A phenylalanine on a helix near the amino terminus of the target, a tetratricopeptide repeat protein, lay at the centre of the site studied here, surrounded by side chains from the framework and loops of a 124-residue nanobody. All structures and binding effects described below were computed, and none was measured.

The target had the sequence: MSRIEKLLEFMKTSGKDSFLQHALALEYIKVDKDEEARKLFNELLLREPTYIGSYYHLGKLLERVADFDKAIRIYKRGMEEAKKAGDQHSYNELQGALEDLEE

The starting nanobody had the sequence: EVQVVESGGGLVQPGGSLRLSCAASGFSSSFVVDLFAWYRQAPGNQHERVAIIRLRGSTDYRDSVKGRFTISRDNAKNTGYLQMNSLKSEDTAVYYCATLLRRRSGSGDEKVYWGQGTQVTVSS

Predicted starting complex, target first:
């Protein structure tokens, strides 16, 4: 059973599970299904804005389609959430991505 | 090769306790287990999330196990634990561990790995 098939099997039963959605989006990225991944991250972050680990990946997806304005907004939103949670690691990663994009 | 191995399942009477372990191995020190999650599936039922613990220690529990189950992690051993107390027949299931592995330096190469499952049976 492929990694995607296993995740879909668990998602049949878990409904809206942020961990499973995040994991599935990562697998979709690896098989070049960026649209599916972006949709999952958008749904996830609308429901659970405090799922900090997804902001970086969504920002990178947006960069790949040259939506740099939205990527900047996503990185900044992720930094706000990381700061509130005291998550310095995520804050630094998002800050680095934002700086690379803004020059 | 990355491996995730559950252990600690078994047969126990109602009201008893078990401690499940989830050992992650097969990766270099440049990686970290960002989170451990436990899922379970009873025969004829759907999979359900039991608990999650994140690298920074925050946790989330299914309502039906709150107060009875405690998730924890030992980062030096790359091992997660599920302490299950006051077990009930409804806790009977195969328990699966999931891990989110990523580089310490960032989110590159992030990937989810599952264990094979460990049987927990609560019966008198």
């Amino acid at each position: 059973m492929s990694r995607i098939e296993k995740l879909l099997e668990f998602m049949k039963t878990s409904g809206k599970d942020s961990f499973l959605q995040h994991a599935l989006a990562l697998e979709y990225i690896k098989v070049d299904k960026d649209e599916e991944a972006r949709k999952l991250f958008n749904e996830l972050l609308l429901r659970e804005p405090t799922y900090i680990g997804s902001y970086y990946h969504l920002g990178k997806l947006l960069e790949r389609v040259a939506d740099f304005d939205k990527a900047i907004r996503i990185y900044k939103r992720g930094m706000e959430e990381a700061k509130k949670a005291g998550d310095q690691h995520s804050y630094n990663e998002l800050q680095g991505a934002l700086e690379d994009l803004e020059e | 090769e990355v491996q995730v191995v559950e252990s600690g399942g078994g047969l126990v009477q109602p009201g008893g306790s078990l401690r499940l372990s989830c050992a992650a191995s097969g990766f270099s020190s440049s990686f970290v287990v960002d989170l451990f999650a436990w899922y379970r599936q009873a025969p004829g039922n759907q999979h359900e999330r039991v608990a999650i613990i994140r690298l920074r220690g925050s946790t989330d529990y299914r309502d039906s196990v709150k107060g009875r189950f405690t998730i924890s992690r030992d980062n030096a051993k790359n091992t997660g634990y599920l302490q299950m107390n006051s077990l009930k027949s409804e806790d009977t299931a195969v328990y699966y561990c999931a891990t989110l592995l990523r580089r310490r330096s960032g989110s590159g190469d992030e990937k989810v790995y599952w264990g094979q499952g460990t049987q927990v049976t609560v019966s008198s």

Residues are numbered sequentially along each chain, without an antibody scheme. Each mutant was made from, and compared with, the best design up to that point, termed the baseline.

The first change was Leu35→Phe in the binder's CDR1, where leucine rested against target Phe19. As a result, predicted affinity was lost. The new ring still met Phe19 and also reached target Tyr51, but binder Lys111 now lay near the like charge of target Lys30. The aromatic bulk may have disturbed the fit.

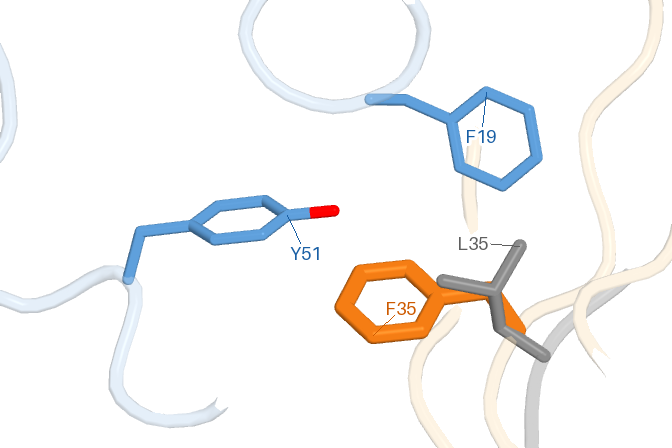
Leu35→Phe, with the old side chain in gray, the new one in orange, and target Phe19 and Tyr51 in blue. Throughout, dashed lines are the polar contacts of just the one model drawn; some don't hold up in repeat predictions, and the text doesn't count them.

Glu110→Tyr replaced a CDR3 residue that hydrogen-bonded to target His22 and His57, lay against Leu26 and made a backbone hydrogen bond with Lys30. This mutant ended up binding far worse in the prediction. It could not be placed reliably on the target, possibly because a bulky phenol cannot bridge the histidines as a carboxylate does.

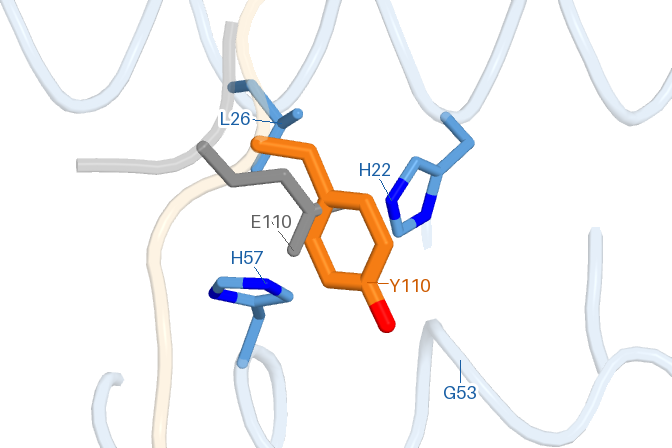
Glu110→Tyr, laid onto the earlier design's pose, with target His22, Leu26, Gly53 and His57.

Ser107→Ala removed the hydroxyl from a CDR3 serine that touched target Tyr56 and His57 and hydrogen-bonded to Glu93 through both side chain and backbone. The modelling suggested that this greatly loosened binding. No dependable arrangement emerged, and the missing bond from hydroxyl to carboxylate was a plausible cause.

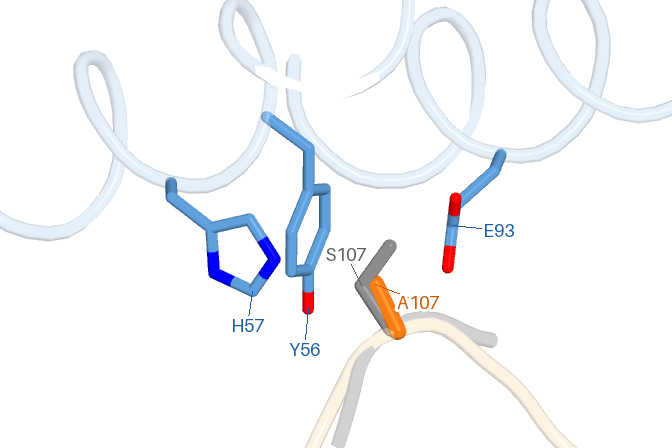
Ser107→Ala, with target Tyr56, His57 and Glu93.

Leu35→Pro again exchanged the leucine beside target Phe19. The substitution greatly enhanced predicted affinity, and this mutant became the baseline. Proline kept the Phe19 contact, and binder Ala37 joined it on the ring. Binder Gln46 reached target Lys12, while a backbone hydrogen bond from binder Arg104 to target His89 replaced the bond from Arg102. A more compact residue probably let CDR1 settle around Phe19.

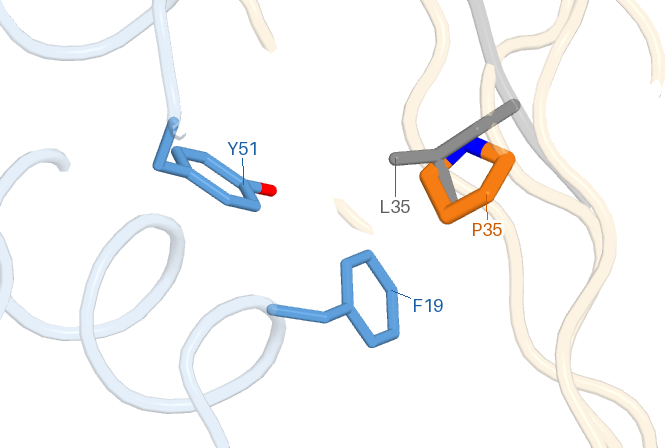
Leu35→Pro, with target Phe19 and Tyr51.

Arg102→Tyr altered a CDR3 arginine that now only grazed target His89. With this change, the binder's modelled hold loosened sharply. Tyrosine found no lasting partner, and although binder Val112 gained target Phe19, the contacts of Ala37 with Phe19 and Gln46 with Lys12 disappeared. Arginine's reach or charge may have mattered more than its light contact implied.

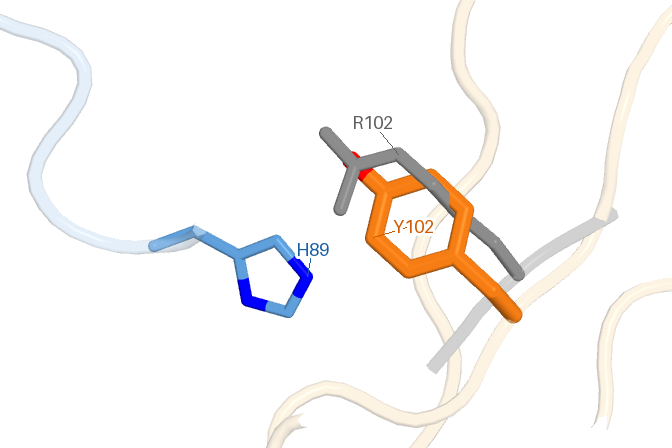
Arg102→Tyr, with target His89.

Arg102→Leu put an aliphatic side chain in place of the same arginine at the edge of target His89. For predicted binding, it was detrimental. Leucine likewise made no persistent contact, and a new hydrogen bond between binder Arg54 and target Tyr51 did not compensate. Both replacements pointed to a preference for a long, polar side chain.

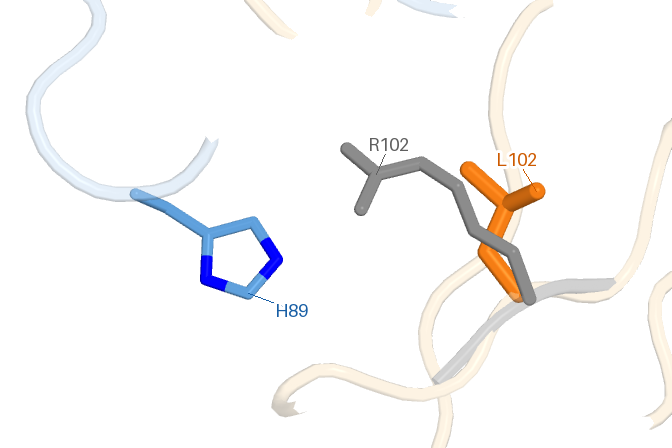
Arg102→Leu, with target His89.

Arg103→Thr involved the neighbouring arginine, which had no stable contact with the target. Computed affinity was neither gained nor lost as a result, and the baseline retained arginine. Threonine also stayed clear of the target, suggesting that this side chain contributed little to the interface.

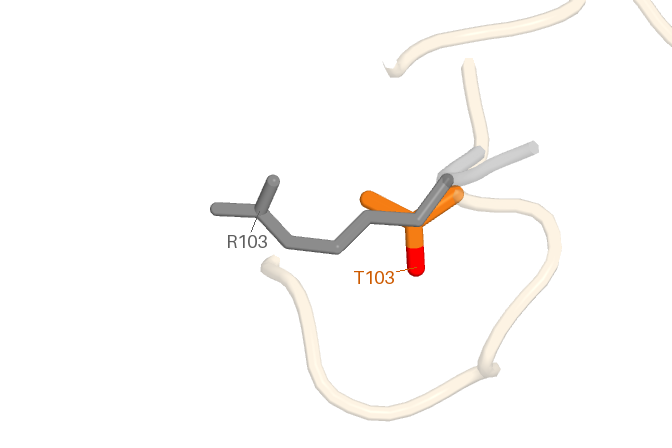
Arg103→Thr, with no target residue near enough to be drawn.

Glu110→Tyr was then made in the Pro35 background, where glutamate still engaged target His22, His57, Leu26 and Lys30. Here the binder was predicted to end up binding far worse. Its position on the target was again uncertain, so the need for glutamate appeared to hold with either residue at position 35.

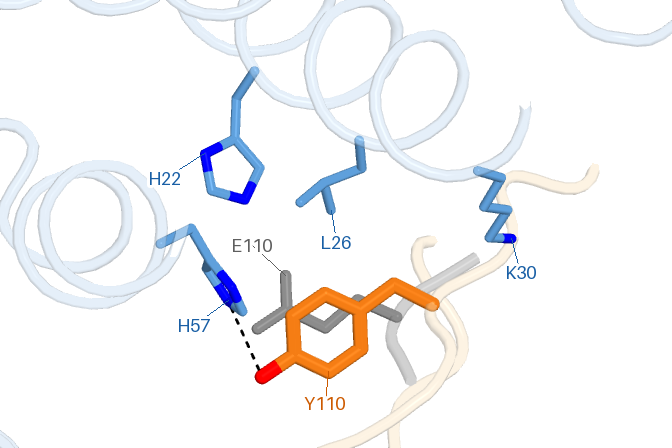
Glu110→Tyr, with target His22, Leu26, Lys30 and His57.

Ala37→Gln lengthened a CDR1 side chain whose methyl group sat against target Phe19. The modelled complex indicated much looser binding than the baseline. Glutamine still touched Phe19, but binder Ile52 lost the ring and Val112 shifted from target Leu7 to Phe19. A longer, polar group probably crowded this hydrophobic cluster.

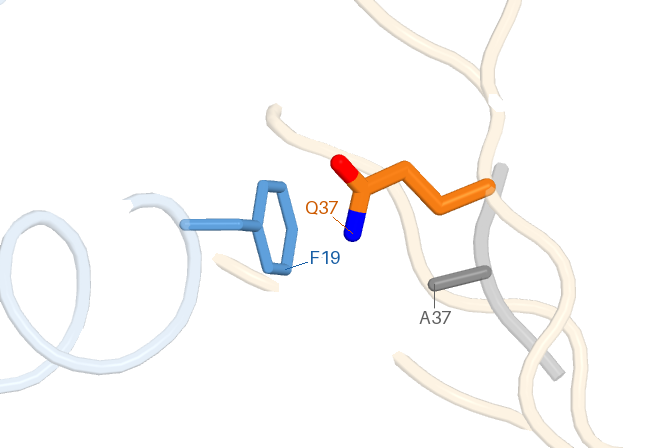
Ala37→Gln, with target Phe19.

Val112→Pro changed a CDR3 residue that leaned on target Leu7 and shared a backbone hydrogen bond with Arg3. The substitution severely reduced predicted affinity. Proline kept that bond but traded Leu7 for contacts with Arg3, Ala23 and Glu27, while binder Ala37 left target Phe19 and binder Trp114 left target Leu20. Its constrained backbone may have displaced the surrounding hydrophobic packing.

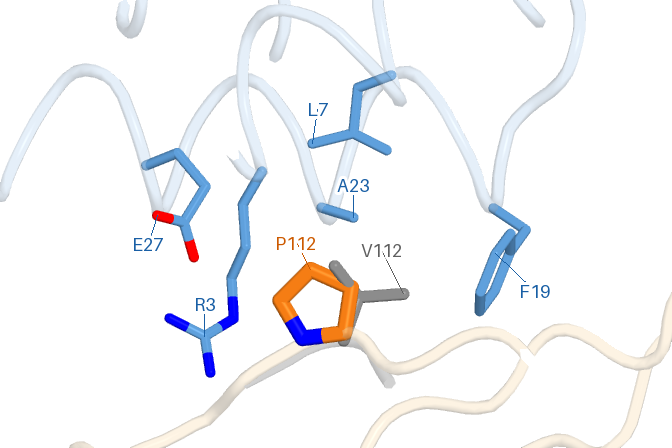
Val112→Pro, with target Arg3, Leu7, Phe19, Ala23 and Glu27.

Ile52→Thr shortened the CDR2 side chain that bordered target Phe19. With threonine, the binder's computed grip weakened. The new residue had no consistent contact with the target, and binder Ala37 also parted from Phe19, although Val112 reached it. Threonine was probably too short and polar to cover this side of the ring.

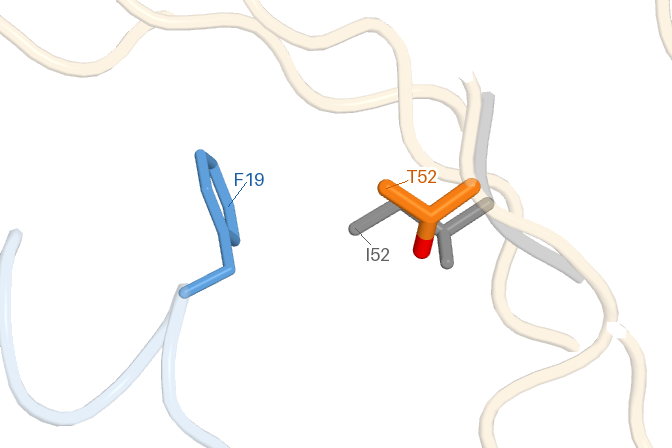
Ile52→Thr, with target Phe19.

Glu110→His substituted an imidazole for the carboxylate bonded to target His22 and His57. For modelled binding, this was highly detrimental. The binder could not be positioned with any certainty. Since histidine and tyrosine can both form hydrogen bonds, the site seemed to require glutamate's negative charge or slender shape as well.

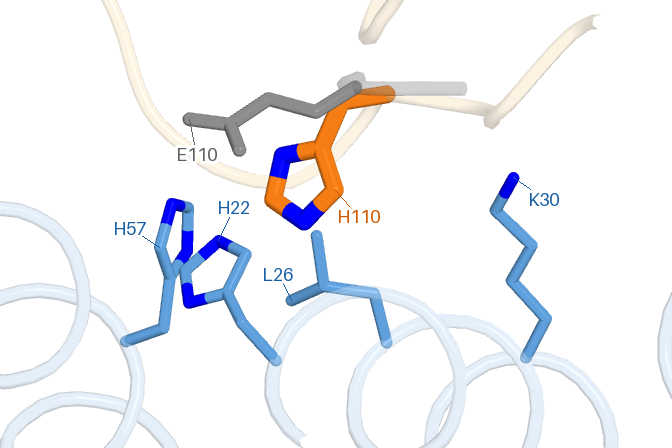
Glu110→His, with target His22, Leu26, Lys30 and His57.

Val112→Gly removed the side chain that met target Leu7. As a result, much predicted affinity was lost. The backbone bond with target Arg3 survived, but binder Ala37, Arg56 and Trp114 lost target Phe19, Asp87 and Leu20, respectively. Taken with the proline mutant, this suggested that valine's branched side chain and backbone preferences helped to seat its neighbours.

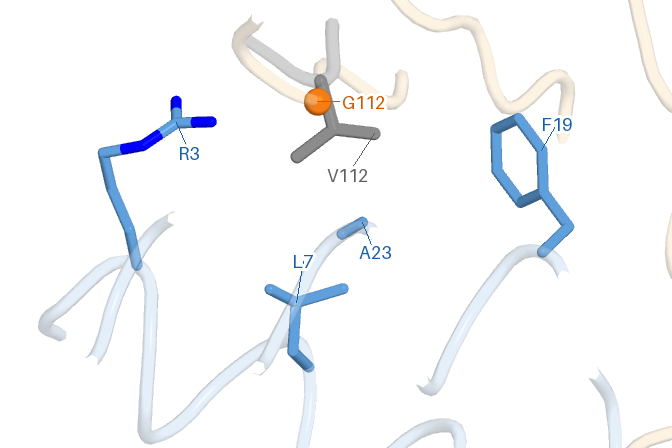
Val112→Gly, with target Arg3, Leu7, Phe19 and Ala23.

Leu100→Val altered a CDR3 leucine that only brushed target Phe19 and His22. This mutant was expected to bind far worse. No trustworthy placement was obtained, and leucine's slight contacts did not explain so large an effect, though it may have supported the shape of the loop.

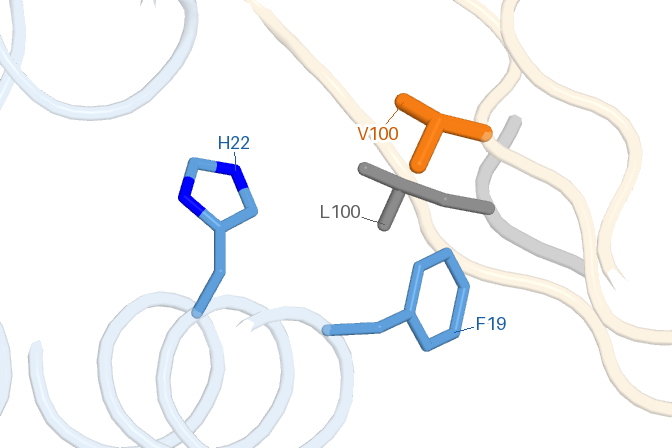
Leu100→Val, with target Phe19 and His22.

Ser107→Glu replaced a serine that, in this baseline, held target Glu93 through a backbone hydrogen bond. The modelled complex suggested essentially unchanged binding, and serine was kept. Glutamate made only glancing contact with Glu93. Its tolerance, set against the loss with alanine, hinted that polarity mattered more than a particular bond, although the two mutants came from different baselines.

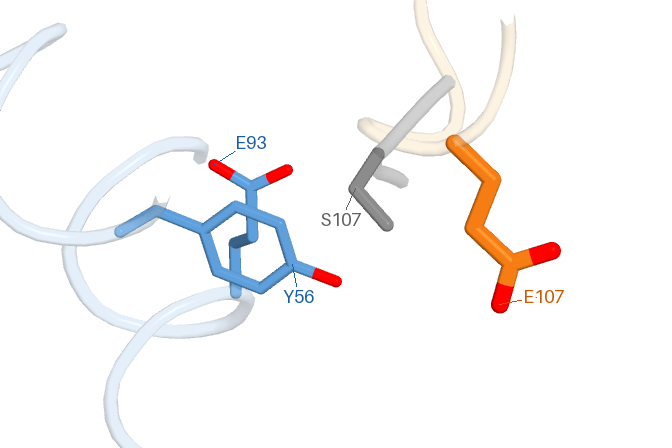
Ser107→Glu, with target Tyr56 and Glu93.

Pro35→Ile exchanged the proline lying against target Phe19. The substitution enhanced predicted affinity and was carried into the baseline. Isoleucine preserved the Phe19 contact, binder Arg102 recovered its hydrogen bond to target His89, and binder His47 gained a backbone bond with target Ser14. Some packing elsewhere lapsed, including binder Val112 on target Leu7. Isoleucine and proline both carry their bulk near the backbone, which may have suited this space better than the more distant bulk of leucine or phenylalanine.

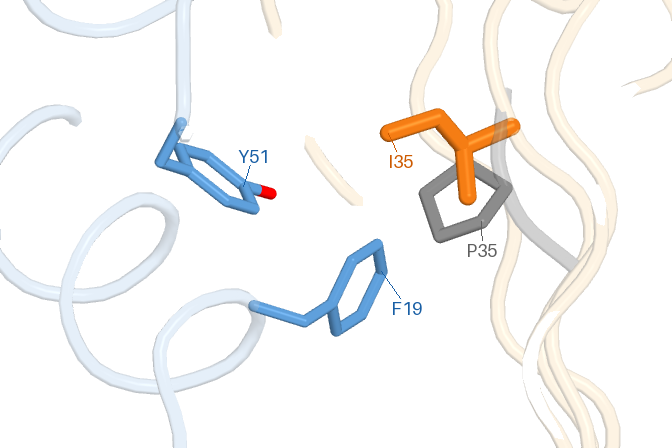
Pro35→Ile, with target Phe19 and Tyr51.

Gly108→Asp added a side chain at a CDR3 position that had no regular contact with the target. With it, the binder's predicted hold tightened, and the change was retained. Aspartate lay against target Tyr56 and hydrogen-bonded to it, while the bond between binder His47 and target Ser14 was lost. The carboxylate probably gave the loop a further anchor, and replacing glycine may also have reduced its flexibility.

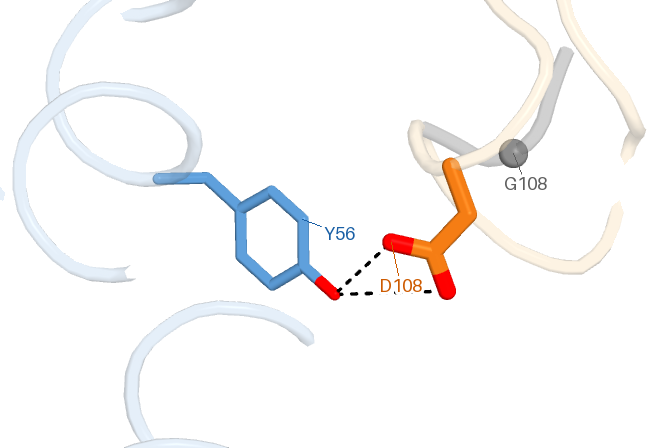
Gly108→Asp, with target Tyr56.

The best design of the series carried Leu35→Ile and Gly108→Asp. Its interface was modelled with confidence, and it was predicted to bind far better than the starting nanobody.

Its sequence was: EVQVVESGGGLVQPGGSLRLSCAASGFSSSFVVDIFAWYRQAPGNQHERVAIIRLRGSTDYRDSVKGRFTISRDNAKNTGYLQMNSLKSEDTAVYYCATLLRRRSGSDDEKVYWGQGTQVTVSS

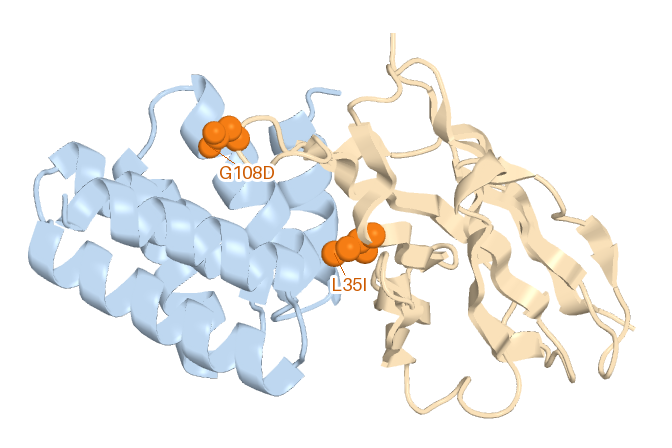
The whole final complex, with the target in pale blue, the binder in pale orange, and the side chains that differ from the start as orange spheres.

Overall, the predictions favoured a close, nonpolar enclosure of target Phe19, with isoleucine at binder position 35, a small alanine at 37 and isoleucine at 52. Aromatic bulk at 35 and the polar replacements at 37 and 52 were disfavoured. Beside this cluster, binder Tyr39 and Trp114 covered target Phe10 and Leu20, and binder Arg49 formed a salt bridge with target Asp17, although these framework positions were never varied.

In CDR3, the predictions favoured glutamate at 110 between target His22 and His57, aspartate at 108 against target Tyr56, a polar residue at 107 near target Glu93, and arginine at 102 beside target His89. Position 103 tolerated threonine. The changes they argued against were rings at 110, alanine at 107, tyrosine or leucine at 102, valine in place of Leu100, and proline or glycine in place of Val112.